# Side-chain replacements in a minibinder for a Burkholderia acetyltransferase

The target is a GNAT family N-acetyltransferase from Burkholderia: MLIRVATLSDAIPLAELKRDTFRETFLHDGFGIDYPPNDLAAYEAETYSVETITGQLNDPQCRTWVAESGDGRLVGYAHVGPCKLPHPEVADGSGEIHQIYLRRGTQGTGAGRALFDSALEYLATERPGPVWLGVWSGNAKAIAFYEKAGFKRVGTYDFKVGDATDLEFIYRR

The starting binder has 77 residues: ESRFEIIKRRLKNPSDRRRLEELFDENPGLLRGYWIGLSDEEIDEFVEAFLENDSAEAIFEWLEEKYGDDYVVAHRR

The two are predicted to dock like this:
């Protein structure tokens, strides 16, 4: 398992990885959130387009790491950048862990820990102060992980996919 | 098909299926959180651990020891 900074040559496989891990986590064979199909399609087309991913990879305010298996397949990623959470205490220059995901079957390999530690180390160096993240309120395992890592719940916000809304918790460390 | 239904189908004994249903009803978010990250082979390992342990505490201890420090999902969508 190799943990490395993503490059522009990763844009296509990273777009696939982000879409696949979102689906594995939240759709019918994951947590089972029932998004209207047209709204889900529009969300995915905007969020996981190669154009959007390329923009993130070119953005000097963001950083992405990938977990690469021995056969060159991308099996996980972490993405950080400026904090955009709707919390009154978010200061200019605050950092956020935007996404950390693993493909199914990658748990217990050390990849998730390594991605998380890379994101935290980068943010500690480049964006001193609290580290922020949002997590879906129904993901009790992820919530337990973040609380064990010293994050505290400080708010909520609504995440929208079209007309569907999910309750998200705002965490800070 | 949900991970819960997949696991339930692999349990041949009706009493084990009822025990799984009771475990799930008490801890649905936590069990889903572990299960959604597992491959089909790892789900088979969970089924074996479930059959070898008859308390909720022992099953969650097994999950935490194997996966607890390495499962991470956060997002801003």

The binder's helices meet the target around F31, R104 to Q107, and K141. Its tail, residues 68 to 77, runs past the target's glycine-rich loop at G108 to G110 and along the strand holding H98 and I100.

All structures and binding outcomes here are computed, and none is measured. Each mutant is compared with the baseline, the best design so far. Replacements are always in the binder.

## I36->L + G68->A

What do two modest changes cost or gain? I36 rests against the target's T25, G30 and F31, and G68's backbone hydrogen-bonds to its K141.

The mutant ranks lower. L36 leaves G30, A68 only grazes K141, and the binder's E64 loses its salt bridge to the target's K148. The added methyl may disturb the tail's start, though leucine could share the blame.

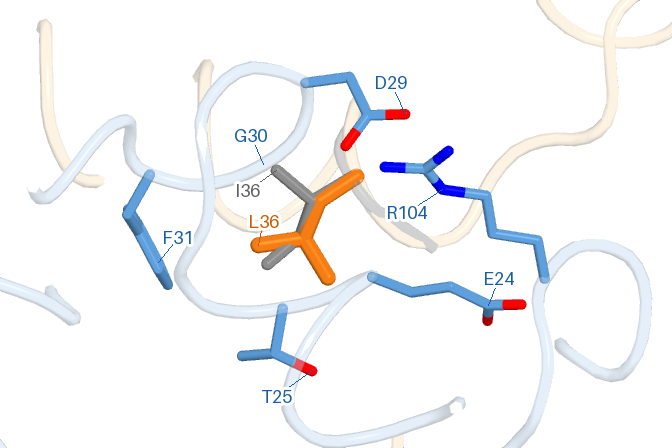
I36->L near the target's T25, G30 and F31, with old side chains gray, new ones orange and target residues blue. In every panel, a dashed line is a polar contact in that particular model; the discussion ignores those that don't recur across predictions.

## D54->R + V72->L + V73->P

How does the tail respond to new shapes? D54 has no lasting partner, V72 touches the target's I100, F145 and Y146, and V73 meets Y101 and Y146.

The rank is essentially unchanged, so the baseline stays. R54 remains unengaged, L72 meets I100 and G112, and P73 touches A142. One set of nonpolar contacts seems to substitute for another.

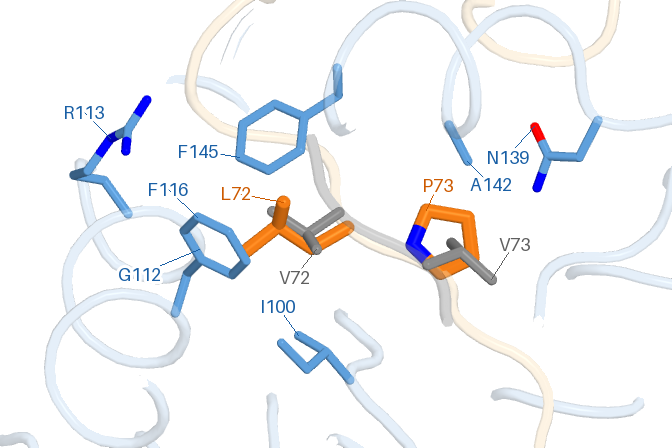
V72->L + V73->P near the target's I100, G112 and A142.

## Y34->F + R76->T

What happens without a hydroxyl and a charge? Y34 lies against the target's K141, while R76 contacts K84, E96 and H98.

This mutant ranks far lower. No reliable complex emerges, so contacts cannot tell us which replacement matters.

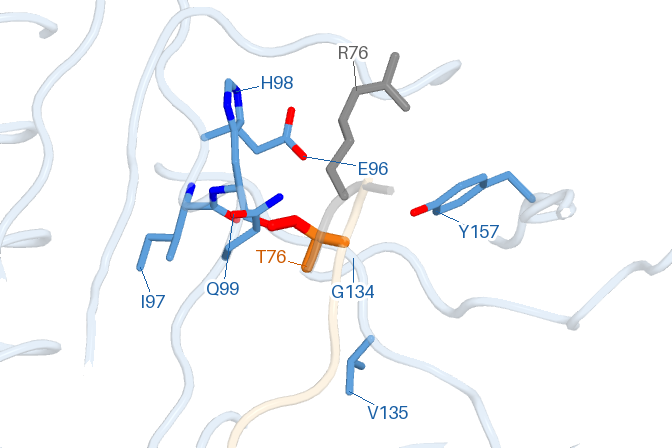
R76->T near the target's E96, H98 and Q99.

## I36->V + L38->F + H75->R

How does this trio compare? I36 sits by the target's F31, L38 skims R104, G105 and Q107, and H75 touches Y101 and makes backbone bonds with H98 and G134.

It ranks higher and becomes the baseline. V36 keeps F31 and F38 leans on Q107. R75 lies among the target's F26, Y101, W136 and F159, hydrogen-bonds to Y35, and forms salt bridges with D166 and E168. Arginine's long, flat-tipped, positive side chain suits an aromatic pocket with acidic partners, a likely contribution, though three residues change together.

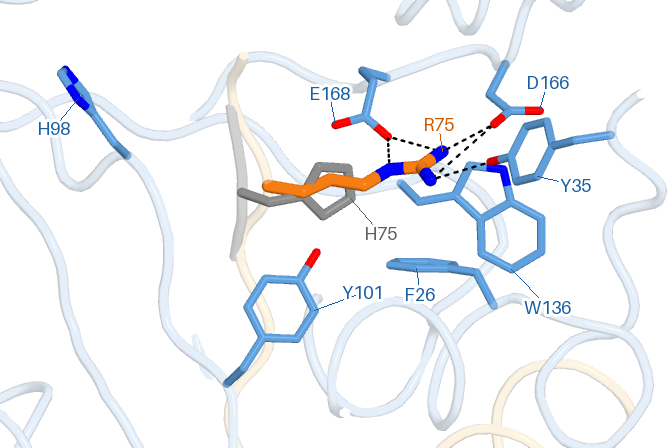
H75->R among the target's F26, Y35, W136, D166 and E168.

## V73->P + R76->S

What about proline with a short polar residue? V73 now touches the target's T25, F26, Y101 and Y146. R76 contacts K84, H98 and Q99 and forms a salt bridge with E96.

The two designs rank about level, and the baseline stands. P73 meets Y101 and A142, while S76 hydrogen-bonds to E96 and keeps the backbone pairing with H98. The salt bridge appears dispensable.

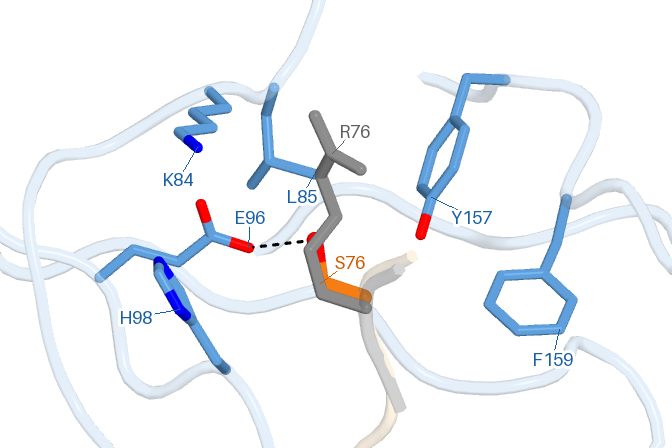
R76->S near the target's K84, E96 and H98.

## R32->Q + V36->Y + V73->I

Where does extra bulk lead? R32 touches the target's F31, V36 touches G30 and F31, and V73 lies by T25, F26 and Y101.

The mutant ranks lower. Q32 adds a bond to F31's backbone and Y36 reaches T25, but I73 loses T25 and F26. The larger residues may fit less well, although the contacts leave the cause open.

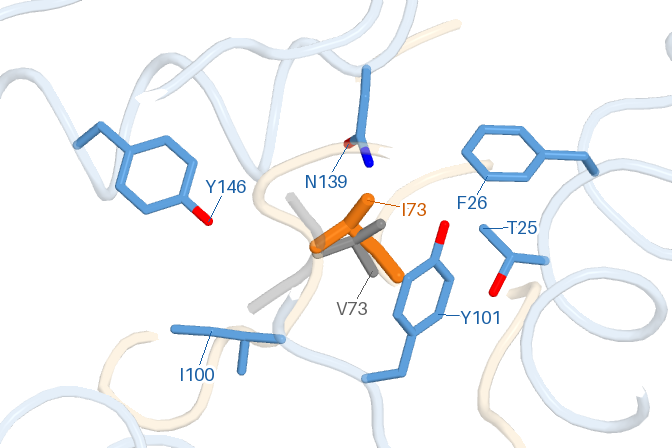
V73->I near the target's T25, F26 and Y101.

## R3->N + F38->H

How do two neutral polar residues fare? R3 touches the target's D29 and sits near its like-charged R104, while F38 rests on Q107.

They rank far lower, with no dependable placement of the binder. Removing an apparent repulsion is not enough here, and either replacement could be responsible.

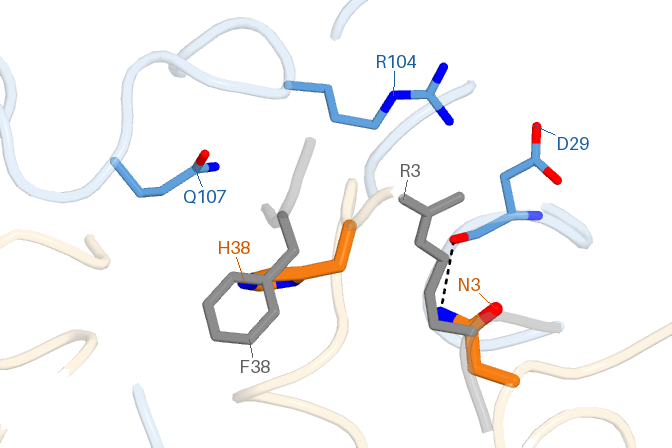
F38->H + R3->N near the target's D29, R104 and Q107.

## R3->T + R76->E + R77->K

What follows when three arginines change? R3 touches the target's D29, R76 pairs with E96, and R77 rests on F159.

The result ranks much lower. T3 has no steady partner, E76 keeps only H98, and K77 moves to K84. The binder also loses bonds to R104 and K141, and F38 leaves Q107. Repulsion between E76 and the target's E96 may contribute.

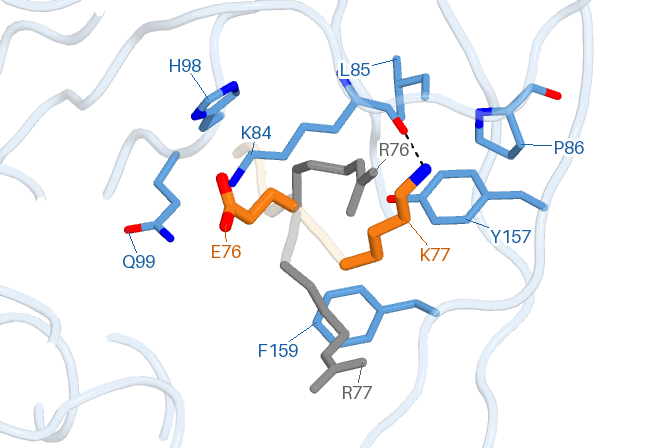
R76->E + R77->K near the target's K84, H98 and F159.

## E1->I + R3->F + D70->R

What about two nonpolar residues and a charge reversal? E1 brushes the target's H28 and D29, R3 touches D29, and D70 hydrogen-bonds to the backbone of G108, T109, G110, G112 and R113.

The mutant ranks far lower and has no convincing bound pose. A row of backbone NH groups suits a small anion, so arginine is a plausible culprit, though R3 changes too.

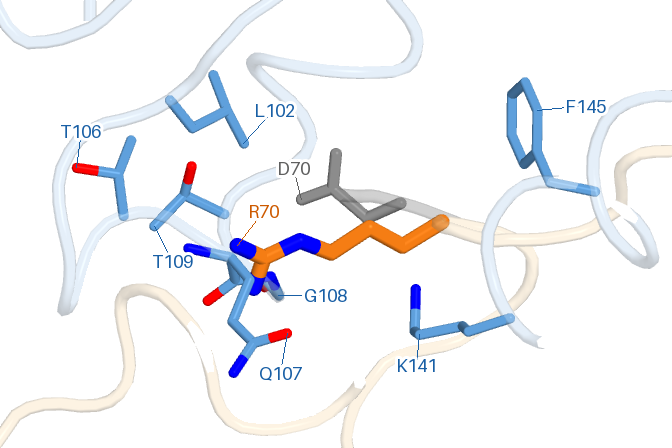
D70->R, overlaid on the baseline's pose, near the target's Q107, G108 and T109.

## G37->A + Y67->A

What do two alanines do? G37's backbone bonds to the target's G105 and Q107. Y67 covers Q107 and G108, and its backbone bonds to K141.

This pair ranks lower. A37 keeps the G105 bond, and A67 makes only a backbone bond with G108. The binder's E64 also loses its salt bridge to the target's K148. Removing the ring plausibly loosens this region.

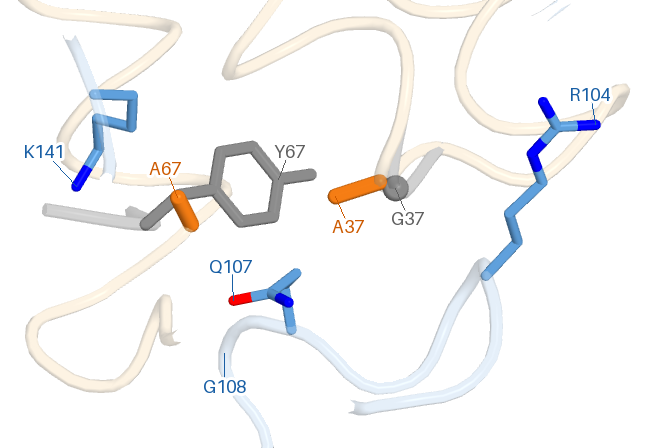
G37->A + Y67->A near the target's Q107, G108 and K141.

## R3->K + R32->W + R75->K

How do two lysines and a tryptophan compare? R3 touches the target's D29, R32 touches F31, and R75 occupies the aromatic pocket beside D166 and E168.

They rank far lower, leaving the binder's position uncertain. Lysine keeps the charge but lacks arginine's flat, multiply bonding tip. That may matter at 75, but this mutant cannot isolate it.

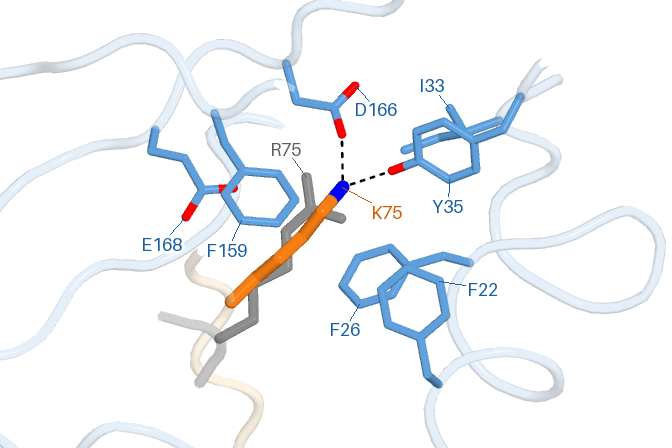
R75->K near the target's F26, Y35, D166 and E168.

## Y34->F + Y67->K

What if two tyrosines change? Both contact the target's Q107 and K141, and Y67 also covers G108.

The mutant ranks far lower, again without a trustworthy complex. Both mutants containing F34 fare this way, as does neither containing only other changes at 67 or 76 quite so completely, which casts suspicion on the lost hydroxyl without proving it.

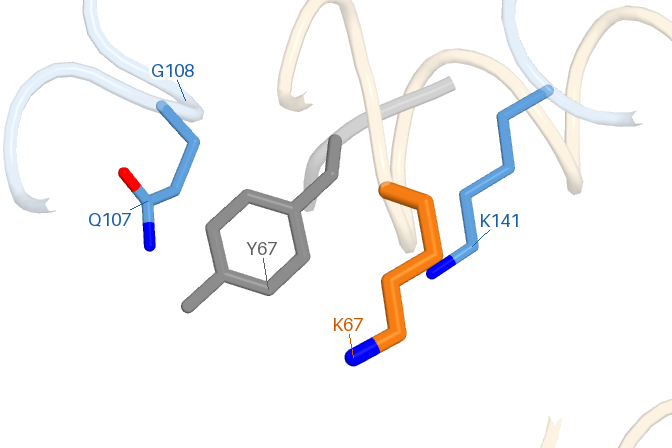
Y67->K near the target's Q107, G108 and K141.

## E42->Q + R76->S

What comes of neutralizing opposite charges? E42 touches the target's G105, and R76 contacts K84, E96, H98 and Q99.

The mutant ranks higher and is the new baseline. Q42 adds a hydrogen bond to Q107's backbone, and S76 keeps H98, although the binder's Y67 and Y71 each lose a K141 contact. Since S76 earlier appeared in a level mutant, glutamine, whose amide can donate hydrogen bonds, is the likelier contributor.

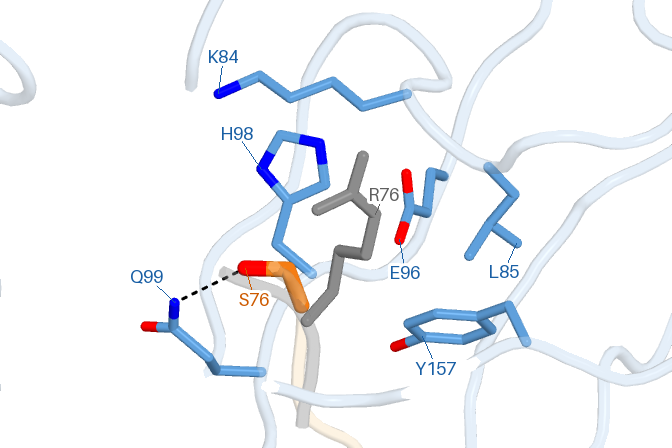
R76->S near the target's E96, H98 and Q99.

## R32->Q + R77->Q

How do two glutamines compare with arginines? R32 rests on the target's F31, and R77 now touches Y157.

They rank higher, and both carry forward. Q32 keeps F31, while Q77 lies against F159 and K160 and bonds to K160's backbone. The binder's G29 also gains a backbone bond with the target's A140. A neutral amide may sit more comfortably beside lysine.

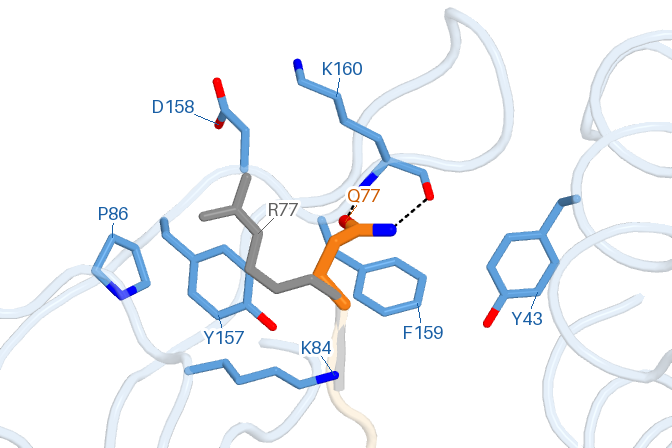
R77->Q near the target's Y157, F159 and K160.

## Y71->N + V72->I + V73->P

What happens when three neighbours change? Y71 contacts the target's T25, L102, Q107 and K141, V72 touches I100 and F145, and V73 meets T25, F26, Y101 and Y146.

This mutant ranks higher and takes over as baseline. N71's backbone bonds to Q107 and K141, I72 reaches I100, F116, F145 and Y146, and P73 rests on T25 and Y101. The binder's D69 also engages the target's R113. Isoleucine may fill the hydrophobic pocket better, though the credit cannot be divided.

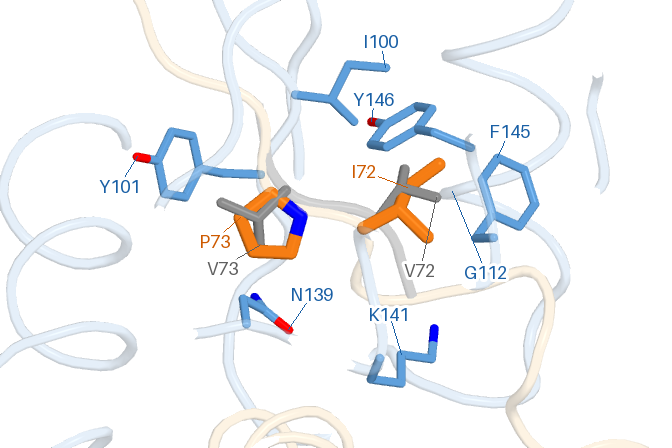
V73->P + V72->I near the target's I100, Y101, F145 and Y146.

## Q42->Y + D70->F

How do rings fare at two polar positions? Q42 meets the target's G105 and Q107, and D70 bonds to its backbone from G108 through G112.

The mutant ranks lower and is not kept. Y42 retains the Q107 bond, but F70, touching L102 and T106, makes none of aspartate's loop bonds. Their loss is the likely cost.

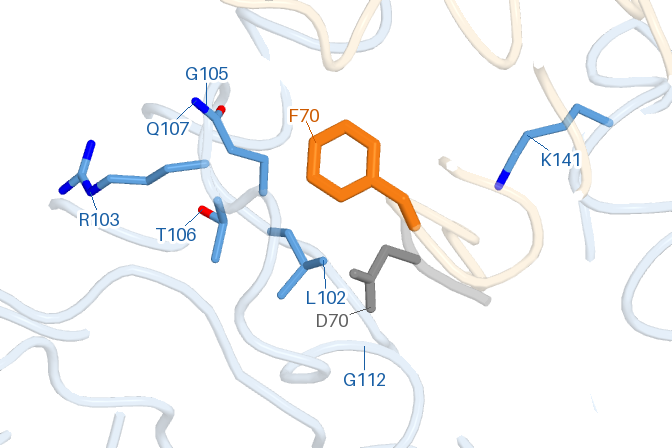
D70->F near the target's L102, T106 and G112.

## What this target wants from a binder

The best design comes from Y71->N + V72->I + V73->P and ranks far higher than the start, with a confidently predicted interface: ESRFEIIKRRLKNPSDRRRLEELFDENPGLLQGYWVGFSDEQIDEFVEAFLENDSAEAIFEWLEEKYGDDNIPARSQ

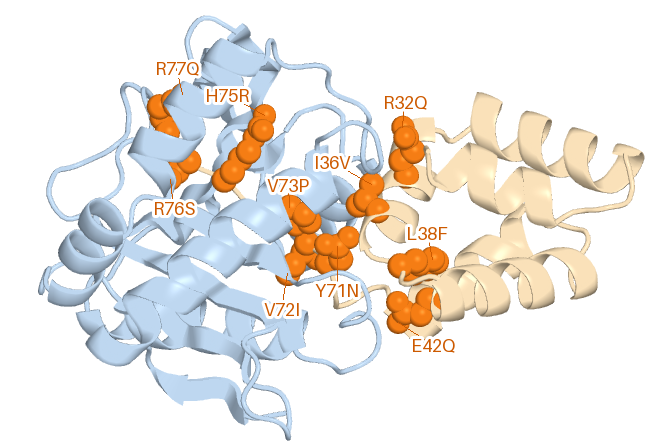
The final complex, with the target pale blue, the binder pale orange and side chains that differ from the start as orange spheres.

The predictions favor a tail that carries much of the interface: aspartate at 70 for the target's glycine-rich loop, isoleucine at 72 for the hydrophobic pocket, and arginine at 75 among aromatics beside D166 and E168. Backbone pairing at 74 and 76 holds the target's strand, with proline tolerated at 73 and serine at 76. Around the target's F31 and Q107, they favor valine at 36, rings at 38 and 67, and glutamine at 42, while glutamine also suits 32 and 77.

They disfavor bulky or positive residues at 70, glutamate at 76 and lysine at 75. Every mutant that replaces the binder's R3, Y34, G37, Y67 or G68 ranks lower, so those are best retained, remembering that no replacement is tested alone.